The target is the head-to-tail stopper from Laroyevirus: MIRVDFDVISSMVGPDIPPQRLPHAPRVGDEIELAASGDVFTVKTVTWMLPETIHDEAWVMVRLI

The starting binder is a nanobody, numbered sequentially along its chain: EVQLVESGGGLVQPGGSLRLSCAASGFDFSEYKMSWVRQAPGKGLEWVSYIARSGRFTNYADSVKGRFTISRDNSKNTLYLQMNSLRAEDTASYYCARSSYYSPSGIVWGQGTLVTVSS

Backbone model:
């Protein structure tokens, strides 16, 4: 499982997505649908965030539009 | 009960500066994206800026880029908007808003603080 954080650019006020633990990072062009609202977002970028120290784990920032 | 209380509005001359604050209570402030939205007299809502839950990512409307800075202090449960180089068109009621997760039904709004930019 990998920690994925989201920056939902197109949803300036809301709705938003909390950090998720996923089997793999989404890819650019994937669609993410929010079941509660039916909103669909497209993955614009996937950025691997490497920590400054060996004591922390890498995580992924996914920017959605 | 979830509450957002804005403060720091007032009357300021063109070219001046103001700093708005939004005090949050009743929820875990550090878990939510926060936004500023404004409404000019007789106009609709205009989104101004948002800041990610961690404070590491921000975005701005083109009309305010380079003049306004959003920030947050999660230890104080407070959202800020530093407004510099103010113009008459920045006159509006400014609202802070807490995002919702998954659905827009949970968005929380403050009561607003009035900013008037006038000679």
């Amino acid at each position: 499982m990998i920690r994925v954080d989201f920056d939902v650019i197109s949803s300036m006020v809301g709705p938003d997505i909390p950090p998720q633990r996923l089997p793999h990072a989404p890819r650019v062009g994937d669609e993410i649908e929010l079941a509660a609202s039916g909103d669909v977002f497209t993955v614009k970028t996937v950025t691997w965030m490497l920590p400054e120290t060996i004591h922390d784990e890498a995580w992924v920032m996914v920017r959605l539009i | 009960e979830v509450q957002l209380v804005e403060s720091g509005g007032g009357l300021v001359q063109p070219g001046g500066s103001l700093r708005l604050s939004c005090a949050a209570s009743g929820f875990d402030f550090s878990e939510y994206k926060m936004s500023w939205v404004r409404q000019a007299p007789g106009k609709g809502l205009e989104w101004v800026s948002y800041i990610a839950r961690s404070g590491r990512f921000t975005n701005y409307a083109d009309s305010v880029k380079g003049r306004f800075t959003i920030s947050r202090d999660n230890s104080k449960n407070t959202l800020y908007l530093q407004m510099n180089s103010l113009r008459a068109e920045d006159t509006a009621s400014y609202y802070c808003a807490r995002s919702s997760y998954y659905s827009p039904s949970g968005i929380v709004w403050g009561q607003g603080t009035l900013v008037t930019v006038s000679s």

Every structure and effect described here comes from computational prediction rather than measurement.

What does P104L, in the binder's CDR3, do to the starting design? It is predicted to be damaging. The proline rests against target P15, whereas the leucine variant has no reliable modelled placement on the target. Proline's ring restricts the backbone and may help shape this loop, but without a trustworthy structure the cause stays open.

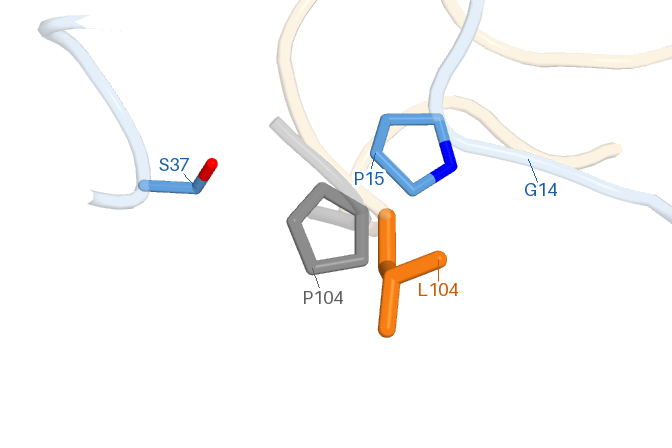
Binder substitution P104L beside target G14, P15 and S37, with the old side chain gray, the new one orange and the target blue. Dashes in these pictures mark polar contacts in a single prediction; some don't hold up in repeat predictions, and the text doesn't count them.

How does the design fare with S35M, in CDR1? It becomes a much poorer predicted binder. The small serine hydrogen-bonds to the backbone of target M12, and with methionine the modelled complex is uncertain. Methionine has no hydroxyl and needs more room, so either a lost bond or crowding could be responsible.

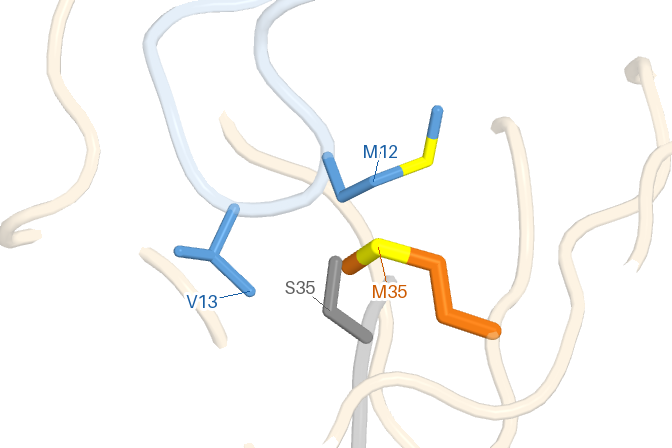
Binder S35M near target M12 and V13.

What follows from S100Y, in CDR3? The substitution is predicted to be damaging. Binder S100 forms a backbone-to-backbone hydrogen bond with target D16, and the tyrosine variant cannot be placed with confidence. Tyrosine has the same backbone groups, so the likelier problem is fitting a large ring while keeping them aligned.

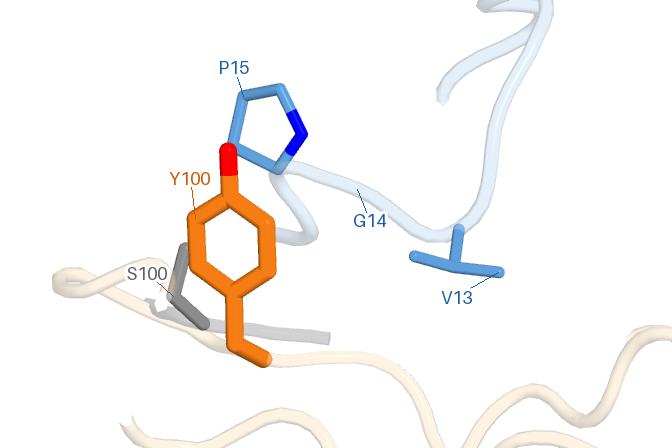
Binder S100Y with target V13, G14 and P15.

What happens when R56L in CDR2 joins S99I and P104I in CDR3? The result is a poorer predicted binder. Position 56 stays at the fringe, near target W59. Binder I99 packs against target V13, which serine only grazed, and I104 meets target G14 instead of P15. However, binder K33, S35 and Y102 lose hydrogen bonds to target S11, M12 and Q20, respectively. Those losses may outweigh the new packing, though no single substitution can be blamed.

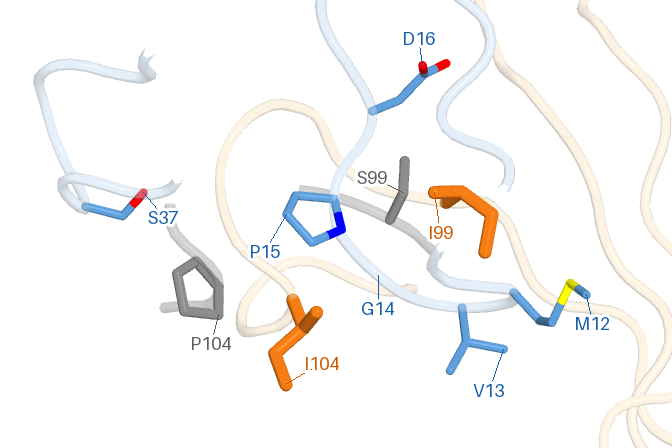
Binder S99I and P104I along the target stretch from M12 to D16.

What is the effect of Y101T, in CDR3? It is predicted to be severely damaging. The tyrosine lies across target D16, I17 and P18, while the threonine variant yields no dependable complex. Threonine keeps a hydroxyl but offers far less surface, which suggests that this stretch of target loop suits a broad ring.

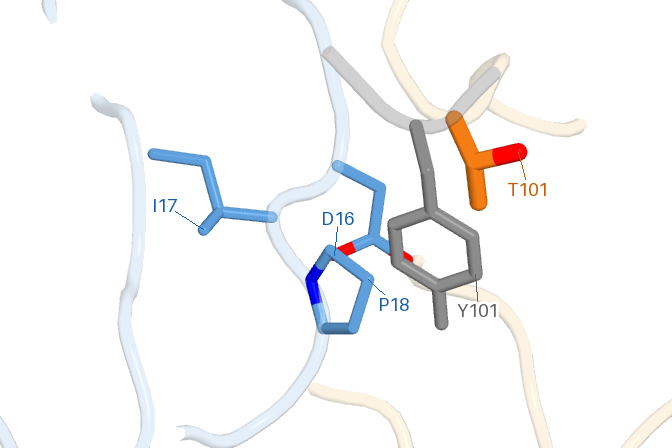
Binder Y101T beside target D16, I17 and P18.

How do Y50N in CDR2 and S100P in CDR3 work together? They make a far poorer predicted binder, with no convincing binding arrangement. Binder Y50 hydrogen-bonds to target D7 and packs against D7, I9 and M12, a span asparagine probably cannot cover. Proline at 100 removes the backbone NH and constrains a residue that pairs with target D16. Either change could account for the outcome.

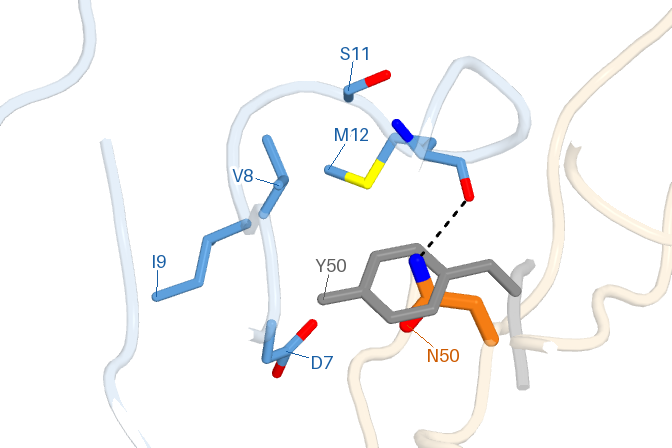
Binder Y50N with target D7, V8, I9, S11 and M12.

What comes of pairing S35A with Y102G, in CDR3? The pair is predicted to be damaging, and the variant's placement is uncertain. Alanine lacks the hydroxyl with which binder S35 reaches the backbone of target M12. Binder Y102 packs against target P18 and hydrogen-bonds to D16, Q20 and S37. Glycine removes its ring and may loosen the loop, but the two effects cannot be separated.

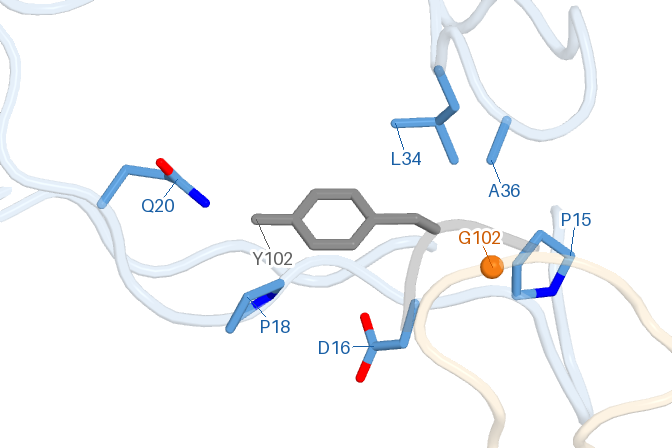
Binder Y102G, laid onto the earlier design's pose, near target D16, P18, Q20 and L34.

How does the design respond to A52L in CDR2 with S99I and S105K in CDR3? The combination is predicted to be advantageous, and all three carry forward into the running best. Leucine reaches target D7 and M61, where alanine made no lasting contact. Binder I99 packs against target P15, while position 105 remains uninvolved.

The surroundings also shift. Binder K33 trades hydrogen bonds to target V8 and S11 for ones to G14 and D16, binder W47 gains target V13, and binder S35 loses its bond to M12. Added nonpolar packing plausibly helps, but the credit belongs to the set.

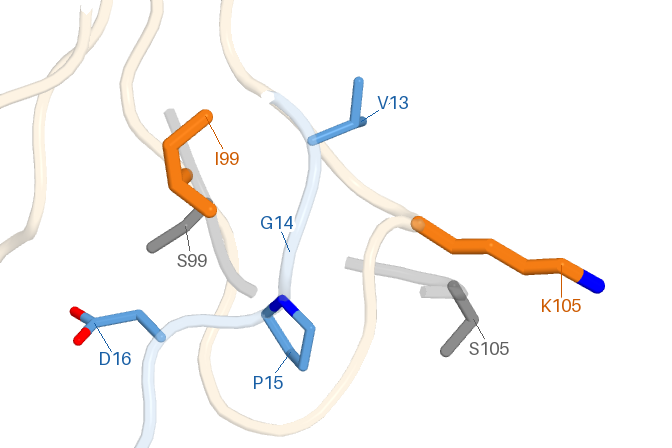
Binder S99I and S105K with target V13, G14, P15 and D16.

What do the CDR2 substitutions Y50F and R53K do to this running best? Together they are predicted to be highly damaging, leaving no reliable complex. Binder Y50 now hydrogen-bonds to target D7 and the backbone of V8, which phenylalanine's side chain cannot do. Binder R53 now forms a salt bridge with target D16 and packs against P19. Lysine keeps the charge but lacks arginine's flat, multi-donor tip, so both changes may sacrifice polar contacts.

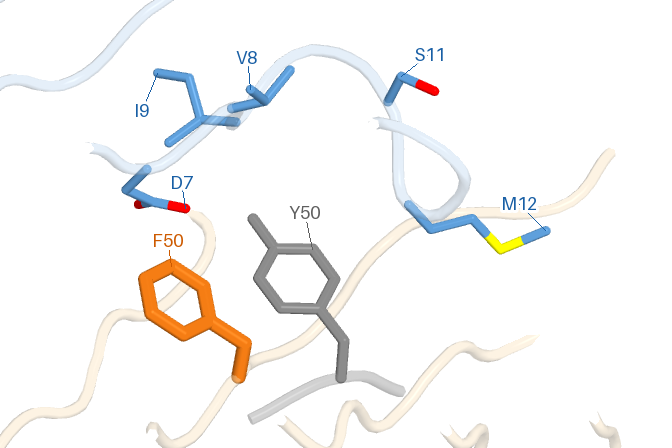
Binder Y50F near target D7, V8 and M12.

What about Y50V combined with Y102W and S103M? This variant is a much poorer predicted binder, and its position on the target is unresolved. Valine lacks the reach and hydroxyl that binder Y50 presents to target D7. Tryptophan alters the ring that fits target P18 and Q20, and methionine adds bulk where serine only brushes target P15. Any of these might upset the fit.

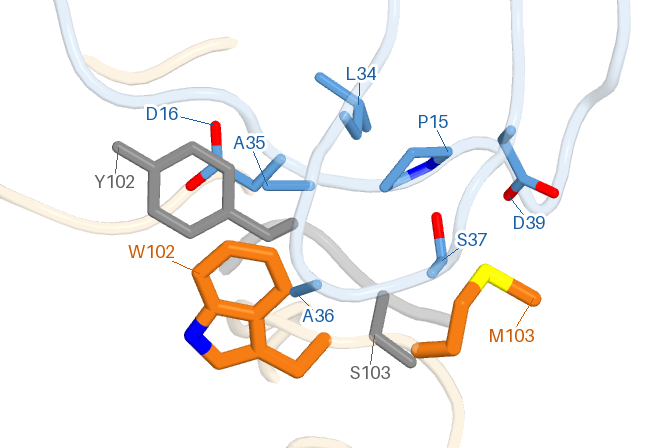
Binder Y102W and S103M, laid onto the earlier design's pose, with target P15, D16, L34 and S37.

Where does a round of E31Q in CDR1, Y50Q and Y102F lead? It gives a far poorer predicted binder, without a credible modelled complex. Binder E31 has only marginal contact with target D16. Glutamine at 50 can hydrogen-bond but has no ring to lay on target M12, while phenylalanine at 102 has a ring but no hydroxyl for target Q20. The tyrosines may need both features, although neither is tested alone.

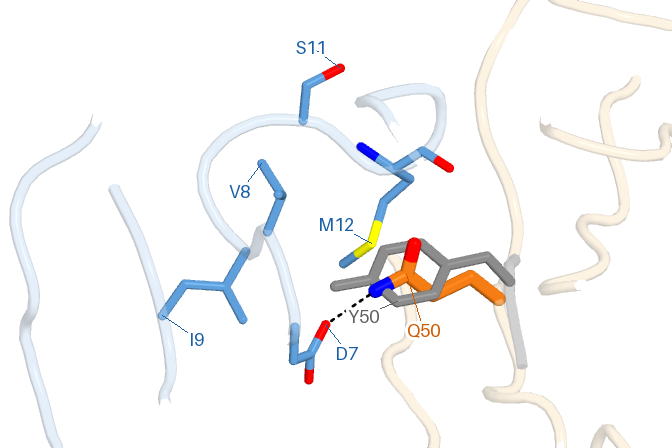
Binder Y50Q beside target D7, V8 and M12.

What does R53H do by itself? It is predicted to be severely damaging. Arginine's salt bridge to target D16 disappears, and histidine only skims target P19. Binder W47 gains packing on target M12, but binder N59, I99 and Y102 lose contacts with target M12, P15 and Q20, respectively. Shorter and mostly uncharged, histidine seems unable to replace an anchor that steadies the wider interface.

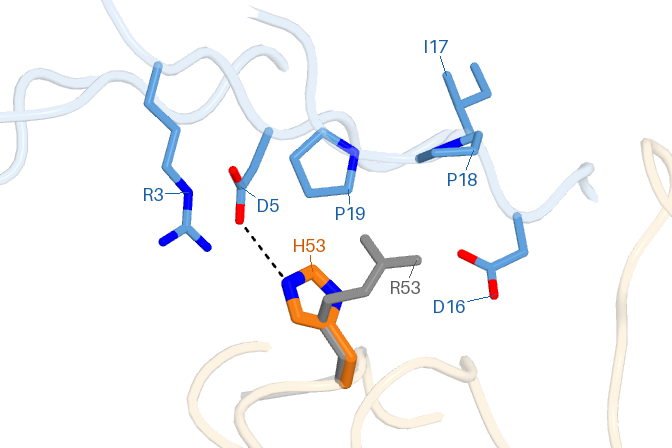
Binder R53H with target D16, I17, P18 and P19.

How do L52F and N59Y, both in CDR2, turn out? The design becomes a much poorer predicted binder. Binder L52 fits against target D7 and M61, and binder N59 against target M12. With two aromatic rings in their place, no confident arrangement emerges. Crowding is a reasonable guess, but it cannot be assigned to either site.

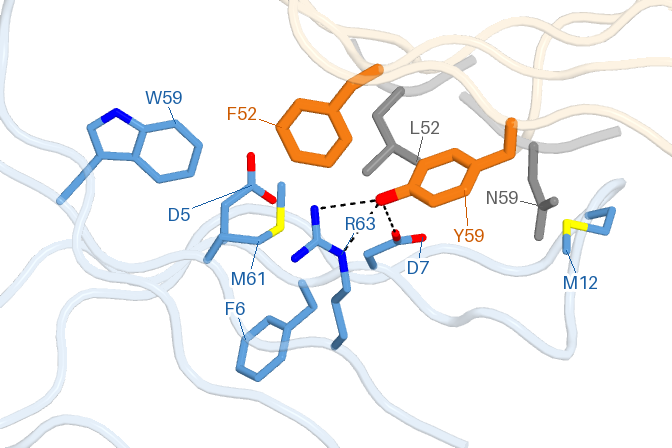
Binder L52F and N59Y near target D7, M12 and M61.

What is the outcome of S54V with G55P, also in CDR2? They are predicted to be advantageous, and both join the running best. Neither original residue holds a steady contact. Valine now packs against target W59, a natural partner for a nonpolar side chain, while proline stays off the target and may stiffen the loop. Their separate contributions are unknown.

Elsewhere, binder R53 gains a hydrogen bond to the backbone of target I17, and binder Y101 exchanges target D16 for L34. Binder I99 leaves target P15, and S100 loses its backbone bond to D16.

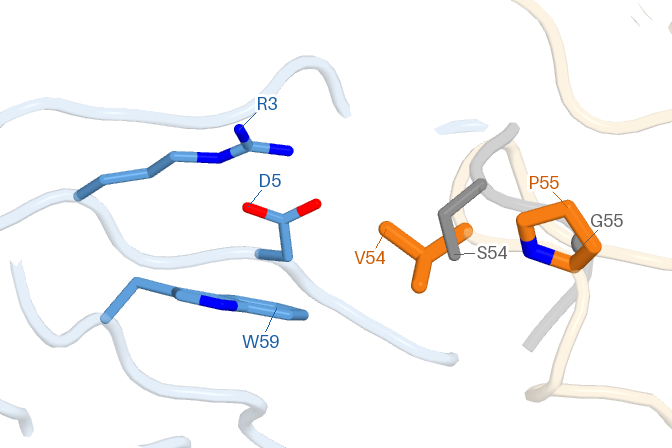
Binder S54V and G55P with target R3, D5 and W59.

What happens with R53K, F57Y and Y101G together? The set is predicted to be highly damaging, and the complex becomes uncertain. Lysine may not reproduce arginine's bonds to target D16 and I17. Binder F57 sits on the nonpolar target residues M49, W59 and M61, where an added hydroxyl could be unwelcome. Glycine removes the ring that covers target P18 and L34, echoing Y101T, though here the cause is not isolated.

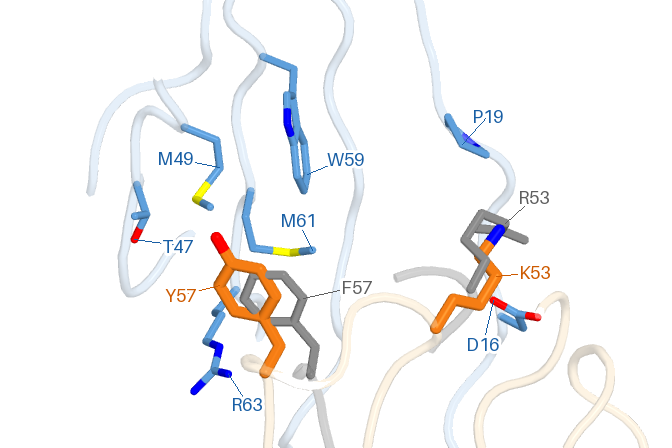
Binder F57Y and R53K with target D16, P19, M49, W59 and M61.

How does the running best take L52Y and S100W? It becomes a far poorer predicted binder. Tyrosine keeps contact with target M61 but shifts from D7 to D5, forming a hydrogen bond. Tryptophan, like the serine in this design, finds no steady partner. Binder R56, T58 and N59 gain contacts, but binder K33 loses its hold on target D16 and R53 comes off P19. The bulkier residues may displace the binder from that loop.

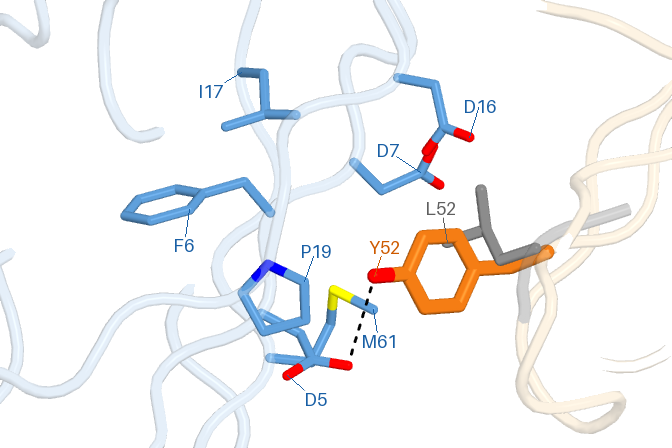
Binder L52Y near target D5, D7 and M61.

What does P104I do alone, on the present running best? It is predicted to be advantageous and is carried forward. By now the proline has no steady contact, whereas isoleucine packs along target V13, G14 and P15. Binder I99 contacts target P15 and D16, and S100 recovers its backbone bond to D16, although Y101 leaves target L34. The branched, nonpolar side chain appears to seat CDR3 against the loop. The same substitution belonged to a poorer predicted binder earlier, so its context probably matters.

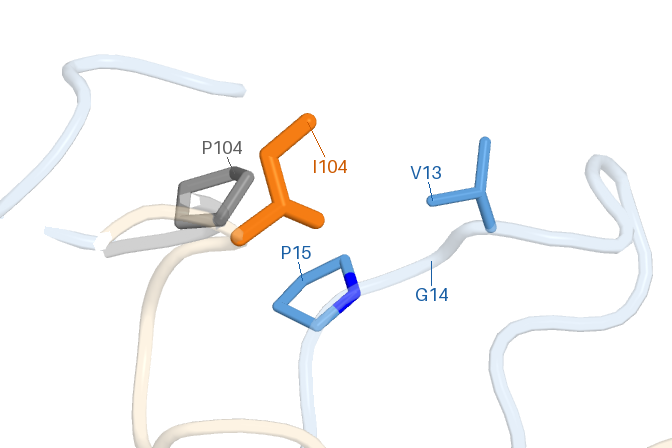
Binder P104I beside target V13, G14 and P15.

What results from R53K, Y101W and S103D? They are predicted to be severely damaging, with no trustworthy placement. Lysine again replaces the arginine that bridges to target D16, and tryptophan enlarges the ring lying on target D16 and P18. Aspartate adds a negative charge near this acidic loop, where serine lightly touches target P15 and S37. Each is a possible cause.

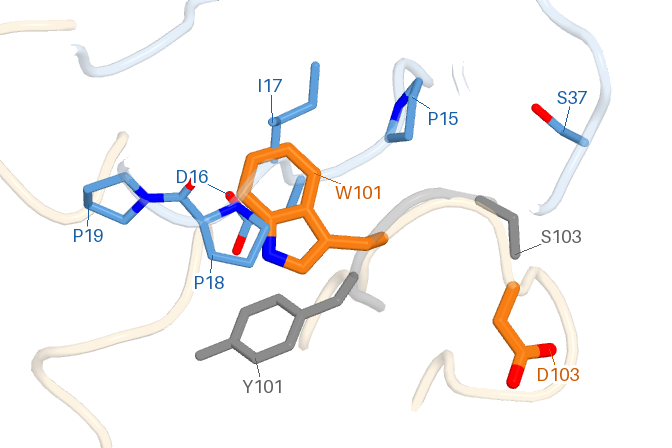
Binder Y101W and S103D, laid onto the earlier design's pose, with target P15, D16, P18 and S37.

How does I104T compare with the running best? It is predicted to be tolerated, with about the same result, and isoleucine stays. Threonine keeps the packing against target G14 and P15 but loses V13, suggesting that this contact is dispensable. Both residues branch next to the backbone, unlike leucine, so shape may matter here, although leucine was tried in a different design.

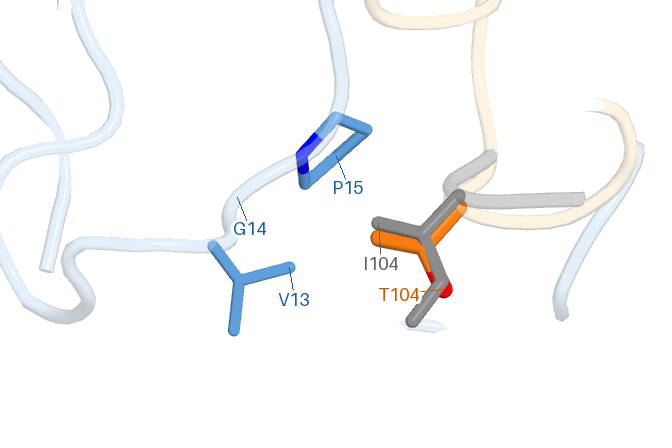
Binder I104T with target V13, G14 and P15.

The best design overall carries A52L, S54V, G55P, S99I, P104I and S105K, and is a far better predicted binder than the start, with a confidently modelled interface: EVQLVESGGGLVQPGGSLRLSCAASGFDFSEYKMSWVRQAPGKGLEWVSYILRVPRFTNYADSVKGRFTISRDNSKNTLYLQMNSLRAEDTASYYCARISYYSIKGIVWGQGTLVTVSS

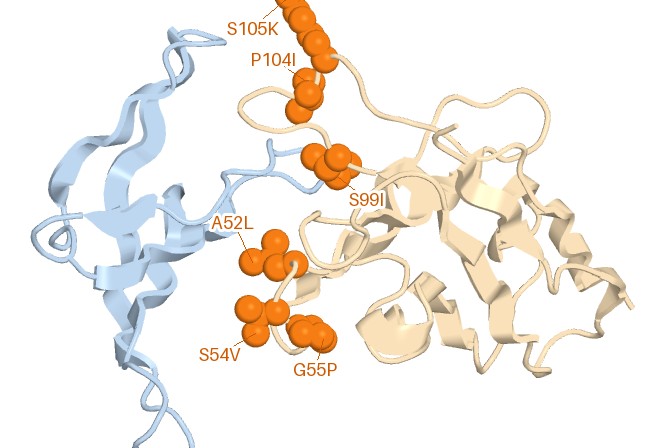
The whole final complex, with the target pale blue, the binder pale orange and the side chains that differ from the start as orange spheres.

What, then, does this target want from a binder? The predictions favor a close fit to its loop from M12 to Q20, centred on D16. Binder R53 supplies a long, positively charged side chain for a salt bridge to that aspartate, while K33, S100 and Y102 hydrogen-bond to it through their backbones. Tyrosines at binder positions 101 and 102 cover target P18, with Y102 also bonding to Q20. Binder I99 packs against target P15 and D16, and isoleucine or threonine at 104 lies along G14 and P15.

Toward the target's strands, the predictions favor binder Y50, whose hydroxyl and ring serve target D7, V8 and M12, with binder W47 and N59 also packing on M12. Nonpolar residues complete the fit: binder L52 on target D7, V54 on W59, and F57 on M49, W59 and M61.

The clearest substitutions to avoid are those predicted to be damaging alone: histidine at 53, threonine at 101 and, in the starting design, methionine at 35, tyrosine at 100 and leucine at 104. Replacing Y50 or Y102, putting lysine at 53 or placing an aromatic ring at 52 also accompanies poorer predictions every time, though only in combinations. Overall, the predictions favor keeping the polar anchors and tyrosines while adding modest nonpolar side chains around them.